The target was an ASPIC/UnbV domain-containing protein.

Target sequence: MNGPAYLLRNDGGNADHWMEIKTVGRESNRDGIGARVEVRTGAERQIDEVRSGGSYLSQNDLRLHFGLGSHVMVDEVTLRWPSGRVDRLRKVPANRLIIVEEGKGLVRAQP

Starting nanobody, numbered sequentially rather than by an antibody scheme: QVQLQESGGGLVQAGGSLRLSCAASGTPLSDYISGWYRQAPGKERELVAGIIGFDLTNYADSVKGRFTISRDNAKNTVYLQMNSLKPEDTAVYYCAVEKEFGSEGEPDEEYWGQGTQVTVSS

All structures, and all judgments of whether a change helped, hurt or preserved binding, were computed rather than measured.

## Candidate 1: E100→P and S103→N

Both replacements fell in the binder's CDR3 loop, where E100 made a backbone-to-backbone hydrogen bond with target R90 and S103 hydrogen-bonded to target R85 and D87. With E100→P and S103→N, the modelled complex seemed about as tightly bound as the starting design, which was kept.

Proline preserved the backbone bond, while N103 only grazed the target. A new salt bridge from binder E104 to target R88 may have offset the lost serine bonds.

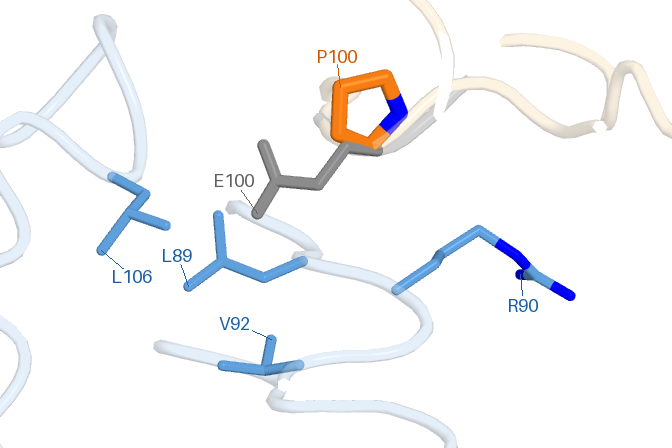
E100→P, with the old side chain in gray, the new one in orange and target L89, R90, V92 and L106 in blue. Throughout, dashed lines are the polar contacts of just the one model drawn; some don't hold up in repeat predictions, and the text doesn't count them.

## Candidate 2: G53→K and G102→V

Binder G53, in CDR2, had no stable target contact, and G102, in CDR3, paired its backbone with that of target R88. When they became lysine and valine, predicted binding improved, making this the best design so far.

K53 hydrogen-bonded to the backbone of target L106, and V102 kept the pairing. The new bond may have helped, as may the stiffening that comes with replacing glycine, but the two replacements' effects could not be separated.

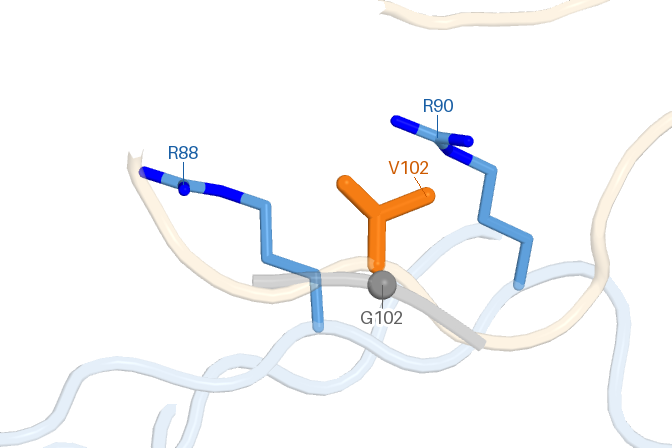
G102→V beside target R88 and R90.

## Candidate 3: F54→I and E98→D

In CDR2, binder F54 rested against target L106, V107 and R108; in CDR3, E98 lay against target K91 and formed a salt bridge with it. The predicted effect of F54→I and E98→D, judged against candidate 2, was a reduction in binding, and the pair was dropped.

I54 reached only target L106, and binder K53 lost its hydrogen bond. D98 bridged to both target R90 and K91. Losing the broad aromatic ring was a plausible cost, though the aspartate could also have been responsible.

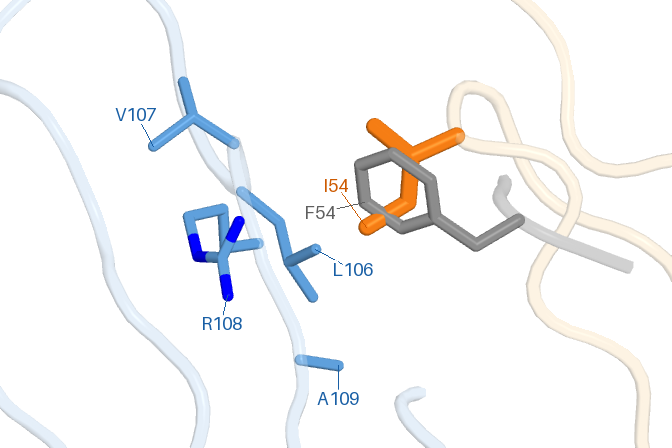
F54→I beside target L106, V107, R108 and A109.

## Candidate 4: T57→W and E98→L

Binder T57, in CDR2, only brushed target P93, while E98 held its salt bridge to target K91. What T57→W and E98→L did to predicted binding was weaken it, so candidate 2 stayed.

W57 made just a glancing contact with target R96, and L98 lay against target R90 and K91 without pairing with their charges. Both replacements may have put hydrophobic bulk where it found little suitable company.

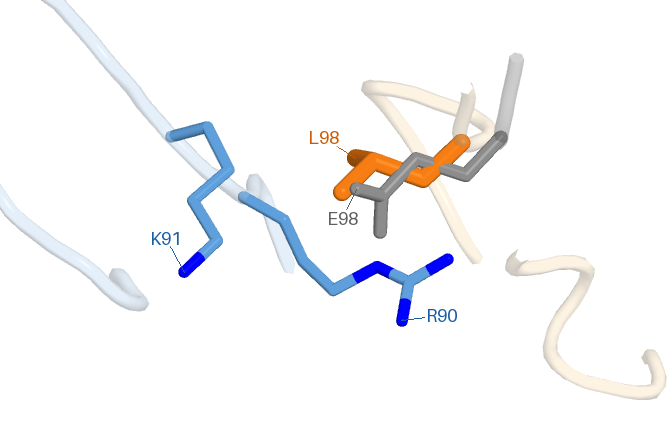
E98→L beside target R90 and K91.

## Candidate 5: E100→V and S103→R

Binder E100 shared a backbone hydrogen bond with target R90, and S103 bonded to target D87. Binding was computed for the variant carrying E100→V and S103→R, and the result was a loss relative to candidate 2. Neither was kept.

V100 retained the backbone bond. R103 bonded to the backbone of target G103 but brought its positive charge close to target R85, so repulsion was one likely contributor.

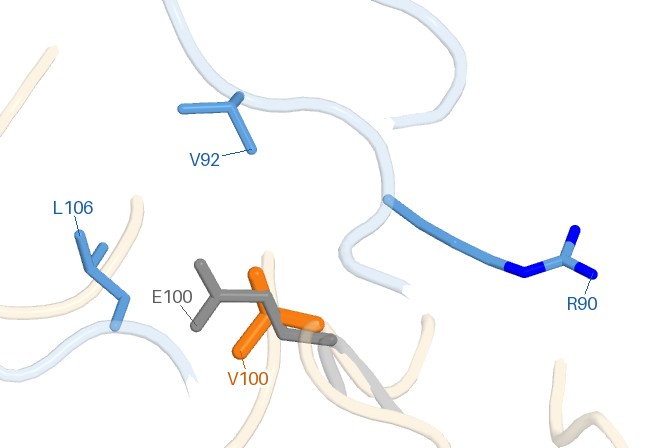
E100→V beside target R90, V92 and L106.

## Candidate 6: L56→I and E98→D

Binder L56, in CDR2, sat against target P93 and R96, and E98 paired with target K91. With L56→I and E98→D, the predicted complex seemed just as tightly bound, leaving candidate 2 in place.

I56 touched the same residues as leucine, and D98 bridged to target R90 and K91. Elsewhere, binder D61 gained a hydrogen bond to target H17 while binder F54 lost target R108, among small shifts that may have cancelled out.

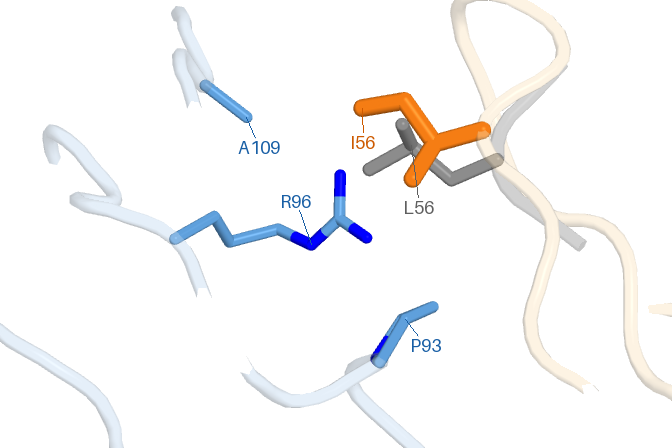
L56→I beside target P93, R96 and A109.

## Candidate 7: N58→I

Binder N58, in CDR2, scarcely reached target M73. As for N58→I, predicted binding was essentially unaffected, and the replacement was set aside.

Isoleucine settled against target V72, M73 and P93. That nonpolar patch suited it chemically, but the added contact did not translate into a gain.

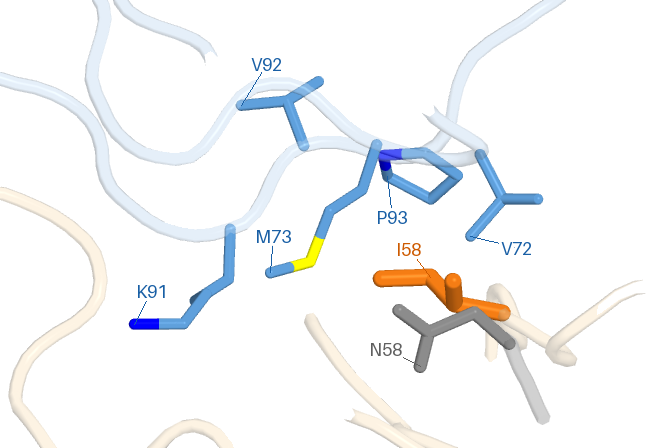
N58→I beside target V72, M73 and P93.

## Candidate 8: E98→D

Here E98→D came alone, shortening the binder side chain that paired with target K91 by one carbon. Its effect on computed binding, judged against candidate 2, was a reduction, so glutamate stayed.

D98 formed salt bridges with both target R90 and K91, but binder S103 lost its hydrogen bond to target D87. The shorter side chain may have shifted CDR3 unfavorably in this design, although the contacts alone did not explain the loss.

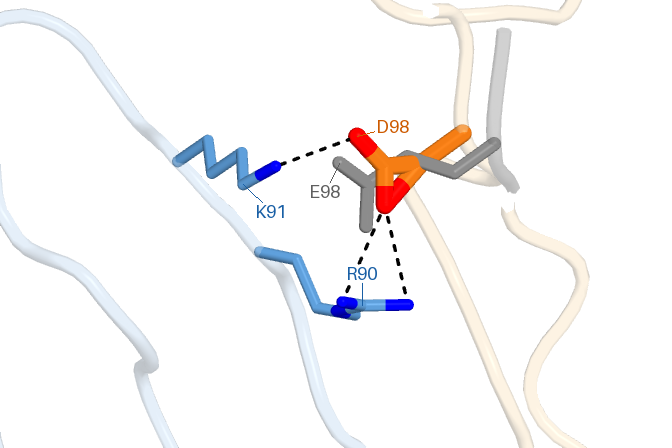
E98→D beside target R90 and K91.

## Candidate 9: E98→R

E98→R reversed the charge of the binder residue facing target K91. What this did to modelled binding was leave it much as it was, and candidate 2 remained the best design so far.

R98 gave up the salt bridge and lay against the similarly charged target R90, while the backbone of binder K99 gained a hydrogen bond to that arginine. The contacts offered no clear reason for such tolerance, but the salt bridge was evidently dispensable here.

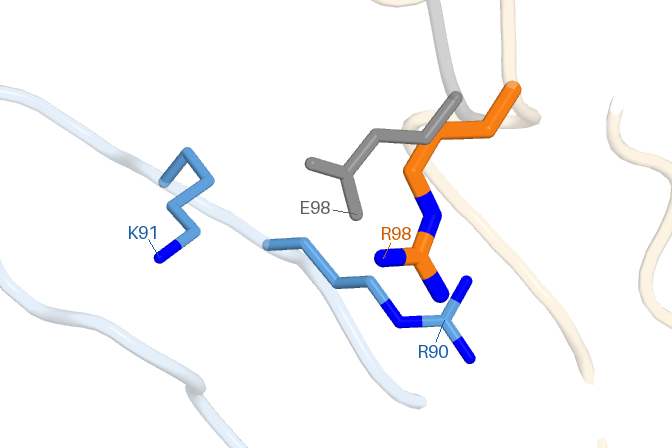
E98→R beside target R90 and K91.

## Candidate 10: V102→S

Binder V102 held target R88 through a hydrogen bond between their backbones. Binding was predicted for the V102→S variant, and the result was parity with candidate 2, so valine stayed.

Serine kept that bond and added one to target R90. The position seemed to depend more on its backbone than on valine's particular shape.

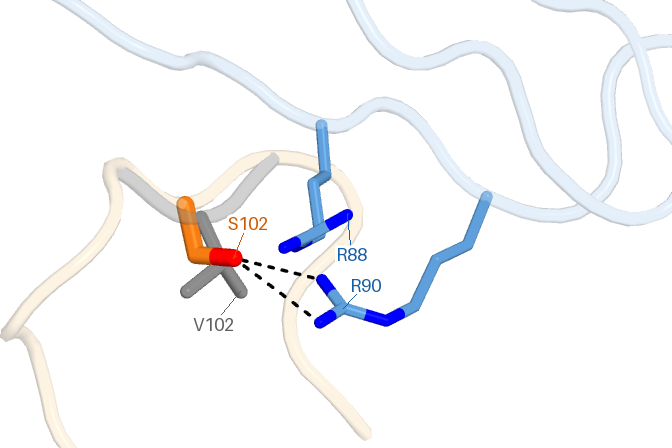
V102→S beside target R88 and R90.

## Candidate 11: I33→W

Binder I33, in CDR1, leaned on target R90 and K91. With I33→W, the modelled complex seemed more tightly bound than candidate 2, and this became the best design so far.

Tryptophan spanned target K91 and M73. Binder K53, L56 and N58 also gained packing against target L106, A109 and M73, respectively. The large ring probably filled space that isoleucine could not, and may have helped seat CDR2.

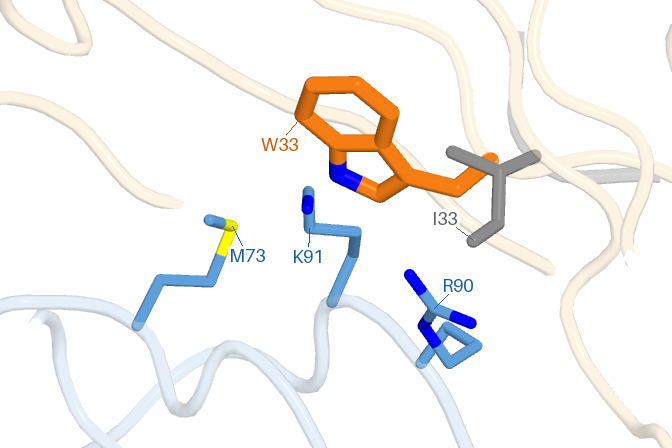
I33→W beside target M73, R90 and K91.

## Candidate 12: I52→W and F101→E

Binder I52, in CDR2, touched target P93, while F101, in CDR3, nestled among target D87, L89, G103, K104 and G105. Under I52→W and F101→E, predicted binding was about unchanged, and candidate 11 stayed.

W52 covered target K91, V92, P93 and L106 and hydrogen-bonded to the backbones of target R90 and K91. E101 packed only against target L89, but bonded to the backbone of target L106. Gains from the tryptophan may have balanced the loss of the phenyl ring.

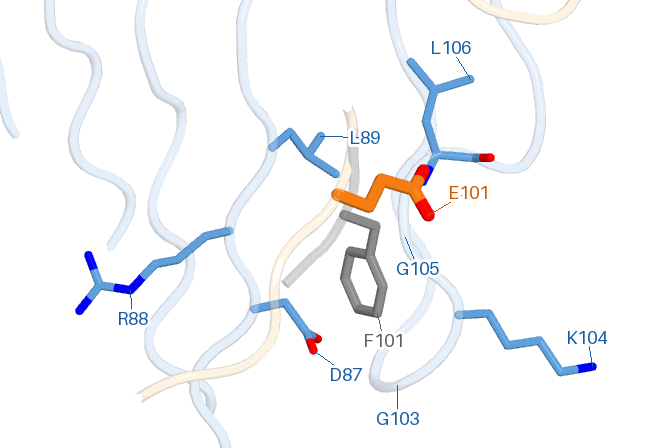
F101→E beside target D87, L89, G103, K104, G105 and L106.

## Candidate 13: L56→I

Binder L56 now lay against target P93, R96 and A109. The predicted effect of L56→I on binding, judged against candidate 11, was neutral, and leucine was retained.

Isoleucine kept the first two contacts and lost target A109, suggesting that this contact mattered little.

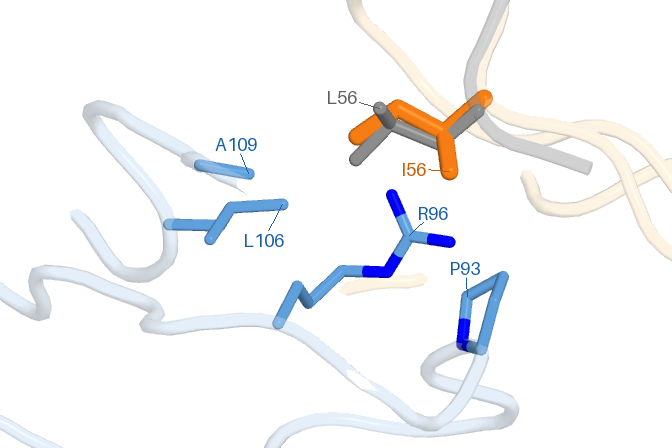
L56→I beside target P93, R96, L106 and A109.

## Candidate 14: V102→E

V102→E put an acid where the binder's valine had made only its backbone bond with target R88. The replacement left computed binding as it was and was not carried forward.

Glutamate kept the bond and added packing and salt bridges with target R88 and R90. The cost of removing water from those charges and restraining flexible side chains may have used up the benefit.

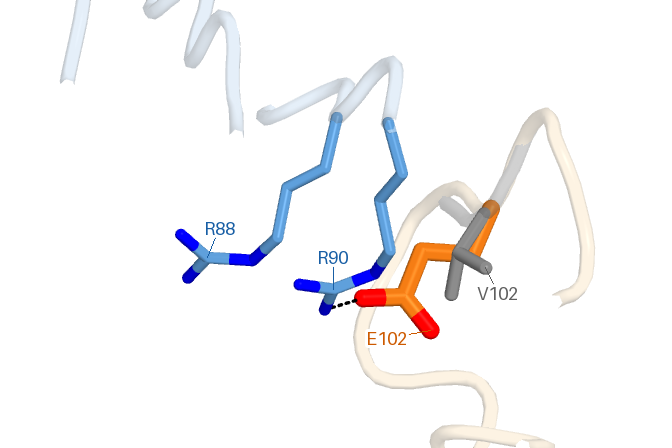
V102→E beside target R88 and R90.

## Candidate 15: E98→D

E98→D returned in a binder that now carried W33, where E98 packed against and formed salt bridges with both target R90 and K91. Binding was modelled again, and the result was a gain over candidate 11, making this the best design so far.

D98 kept both partners. Binder E110 gained a salt bridge to target K91 and binder V102 packed against target R88, though binder S103 again lost target D87. Only W33 distinguished this sequence from candidate 8, so the shorter acid presumably fitted better with tryptophan also resting on target K91.

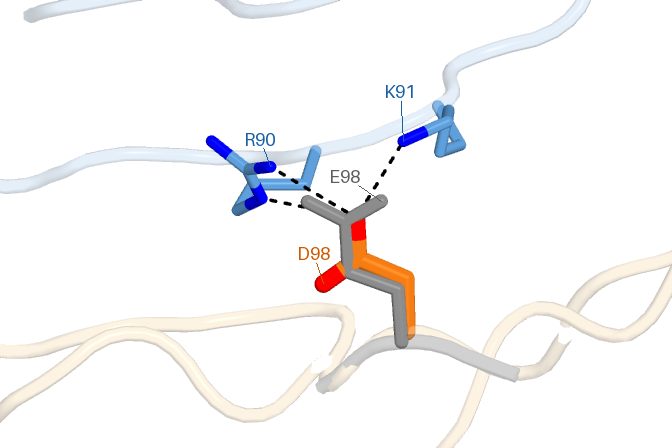
E98→D beside target R90 and K91.

## Candidate 16: S103→T

Binder S103 now hydrogen-bonded to target R85. With S103→T, the predicted complex seemed as tightly bound as candidate 15, which stayed in place.

Although threonine also carries a hydroxyl, it only skimmed target R85, V86 and D87. The serine's hydrogen bond apparently contributed little.

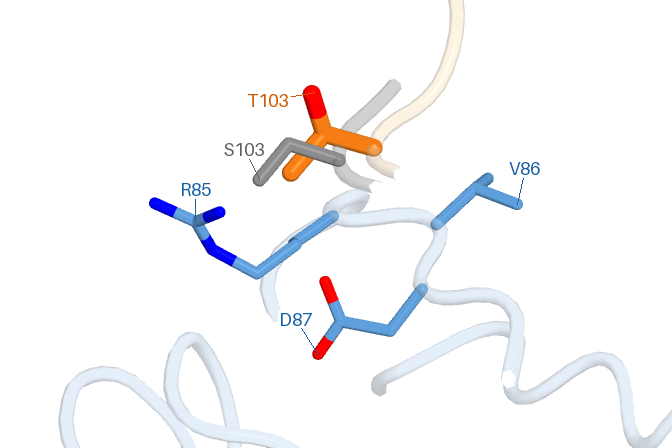
S103→T beside target R85, V86 and D87.

## Candidate 17: L56→M

In the best design so far, binder L56 touched target R96 and A109. As for L56→M, modelled binding was unaffected, so leucine stayed.

Methionine kept both contacts and also reached target P93. Together with the isoleucine result, this suggested a site that accepted medium-sized hydrophobic residues of several shapes.

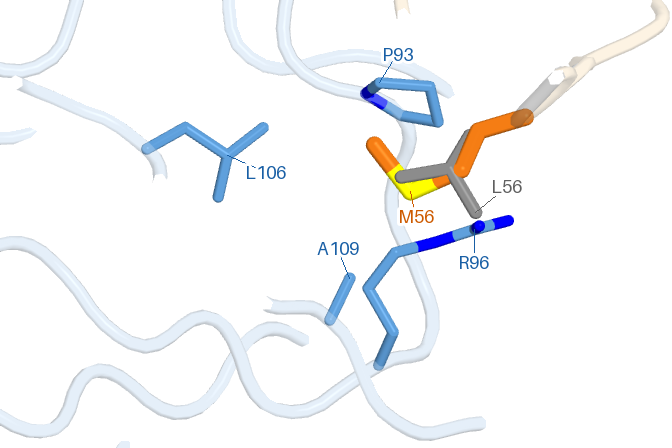
L56→M beside target P93, R96, L106 and A109.

## Candidate 18: I52→D and F101→S

Binder I52 rested on target P93, and F101 lay among target D87, L89 and G103 through G105. The effect of I52→D and F101→S on predicted binding, judged against candidate 15, was a large reduction, and both were discarded.

D52 and S101 each made only faint contact with the target. Unlike in candidate 12, neither position offered a large hydrophobic group, which probably left two patches uncovered at once. How the loss divided between them was unknown.

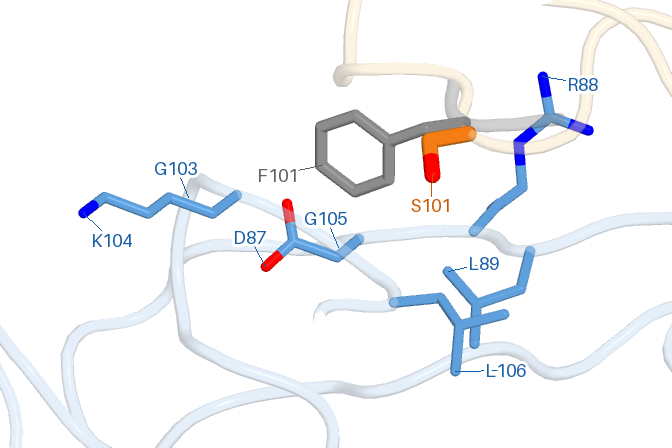
F101→S beside target D87, L89, G103, K104, G105 and L106.

## Candidate 19: N58→Q

Binder N58 by now sat against target V72, M73 and P93. What N58→Q did to predicted binding was leave it about the same, and asparagine was kept.

The longer amide held target M73 and P93 but lost V72. As with isoleucine earlier, the exact coverage of this patch seemed unimportant.

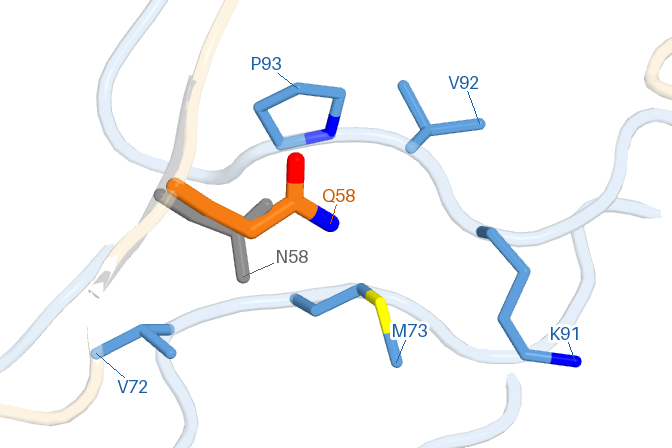
N58→Q beside target V72, M73 and P93.

## The resulting design

Candidate 15 was the best overall, carrying I33→W, G53→K, E98→D and G102→V. It was predicted to bind far better than the starting nanobody, and its interface was modelled with confidence.

Final sequence: QVQLQESGGGLVQAGGSLRLSCAASGTPLSDYWSGWYRQAPGKERELVAGIIKFDLTNYADSVKGRFTISRDNAKNTVYLQMNSLKPEDTAVYYCAVDKEFVSEGEPDEEYWGQGTQVTVSS

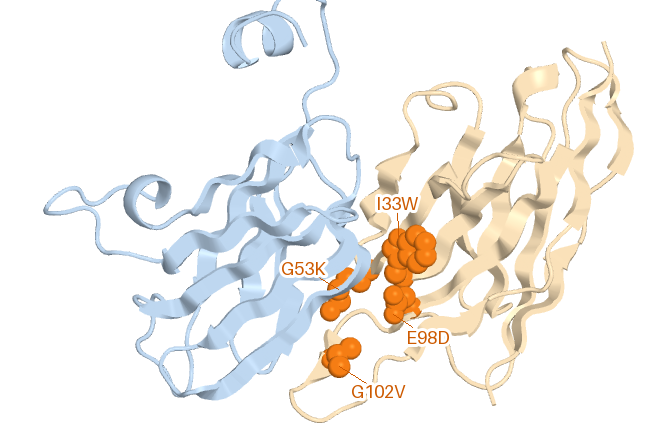
The final complex, with the target in pale blue, the binder in pale orange and the side chains that differ from the start as orange spheres.

## What this target wanted

The predictions favored a CDR3 running alongside a target strand, with the backbones of binder positions 100, 102 and 104 bonded to target R90, R88 and V86. Valine, serine and glutamate served about equally at 102.

Around that pairing, they favored large hydrophobic side chains: binder W33 on target M73 and K91, F101 by target L89, I52 on target P93, and probably F54 on target L106 and V107. Of these, only W33 was tested alone. Binder K53, which reached the backbone of target L106, was favored jointly with V102. Aspartate at binder 98 suited target R90 and K91, but beat glutamate only with W33 present. Binder positions 56 and 58 tolerated every replacement tried.

The predictions most strongly disfavored small polar residues at both binder 52 and 101. Paired replacements also cautioned against arginine at 103 near target R85, and against tryptophan at 57 combined with leucine at 98. Extra salt bridges or packing contacts did not by themselves ensure better predicted binding.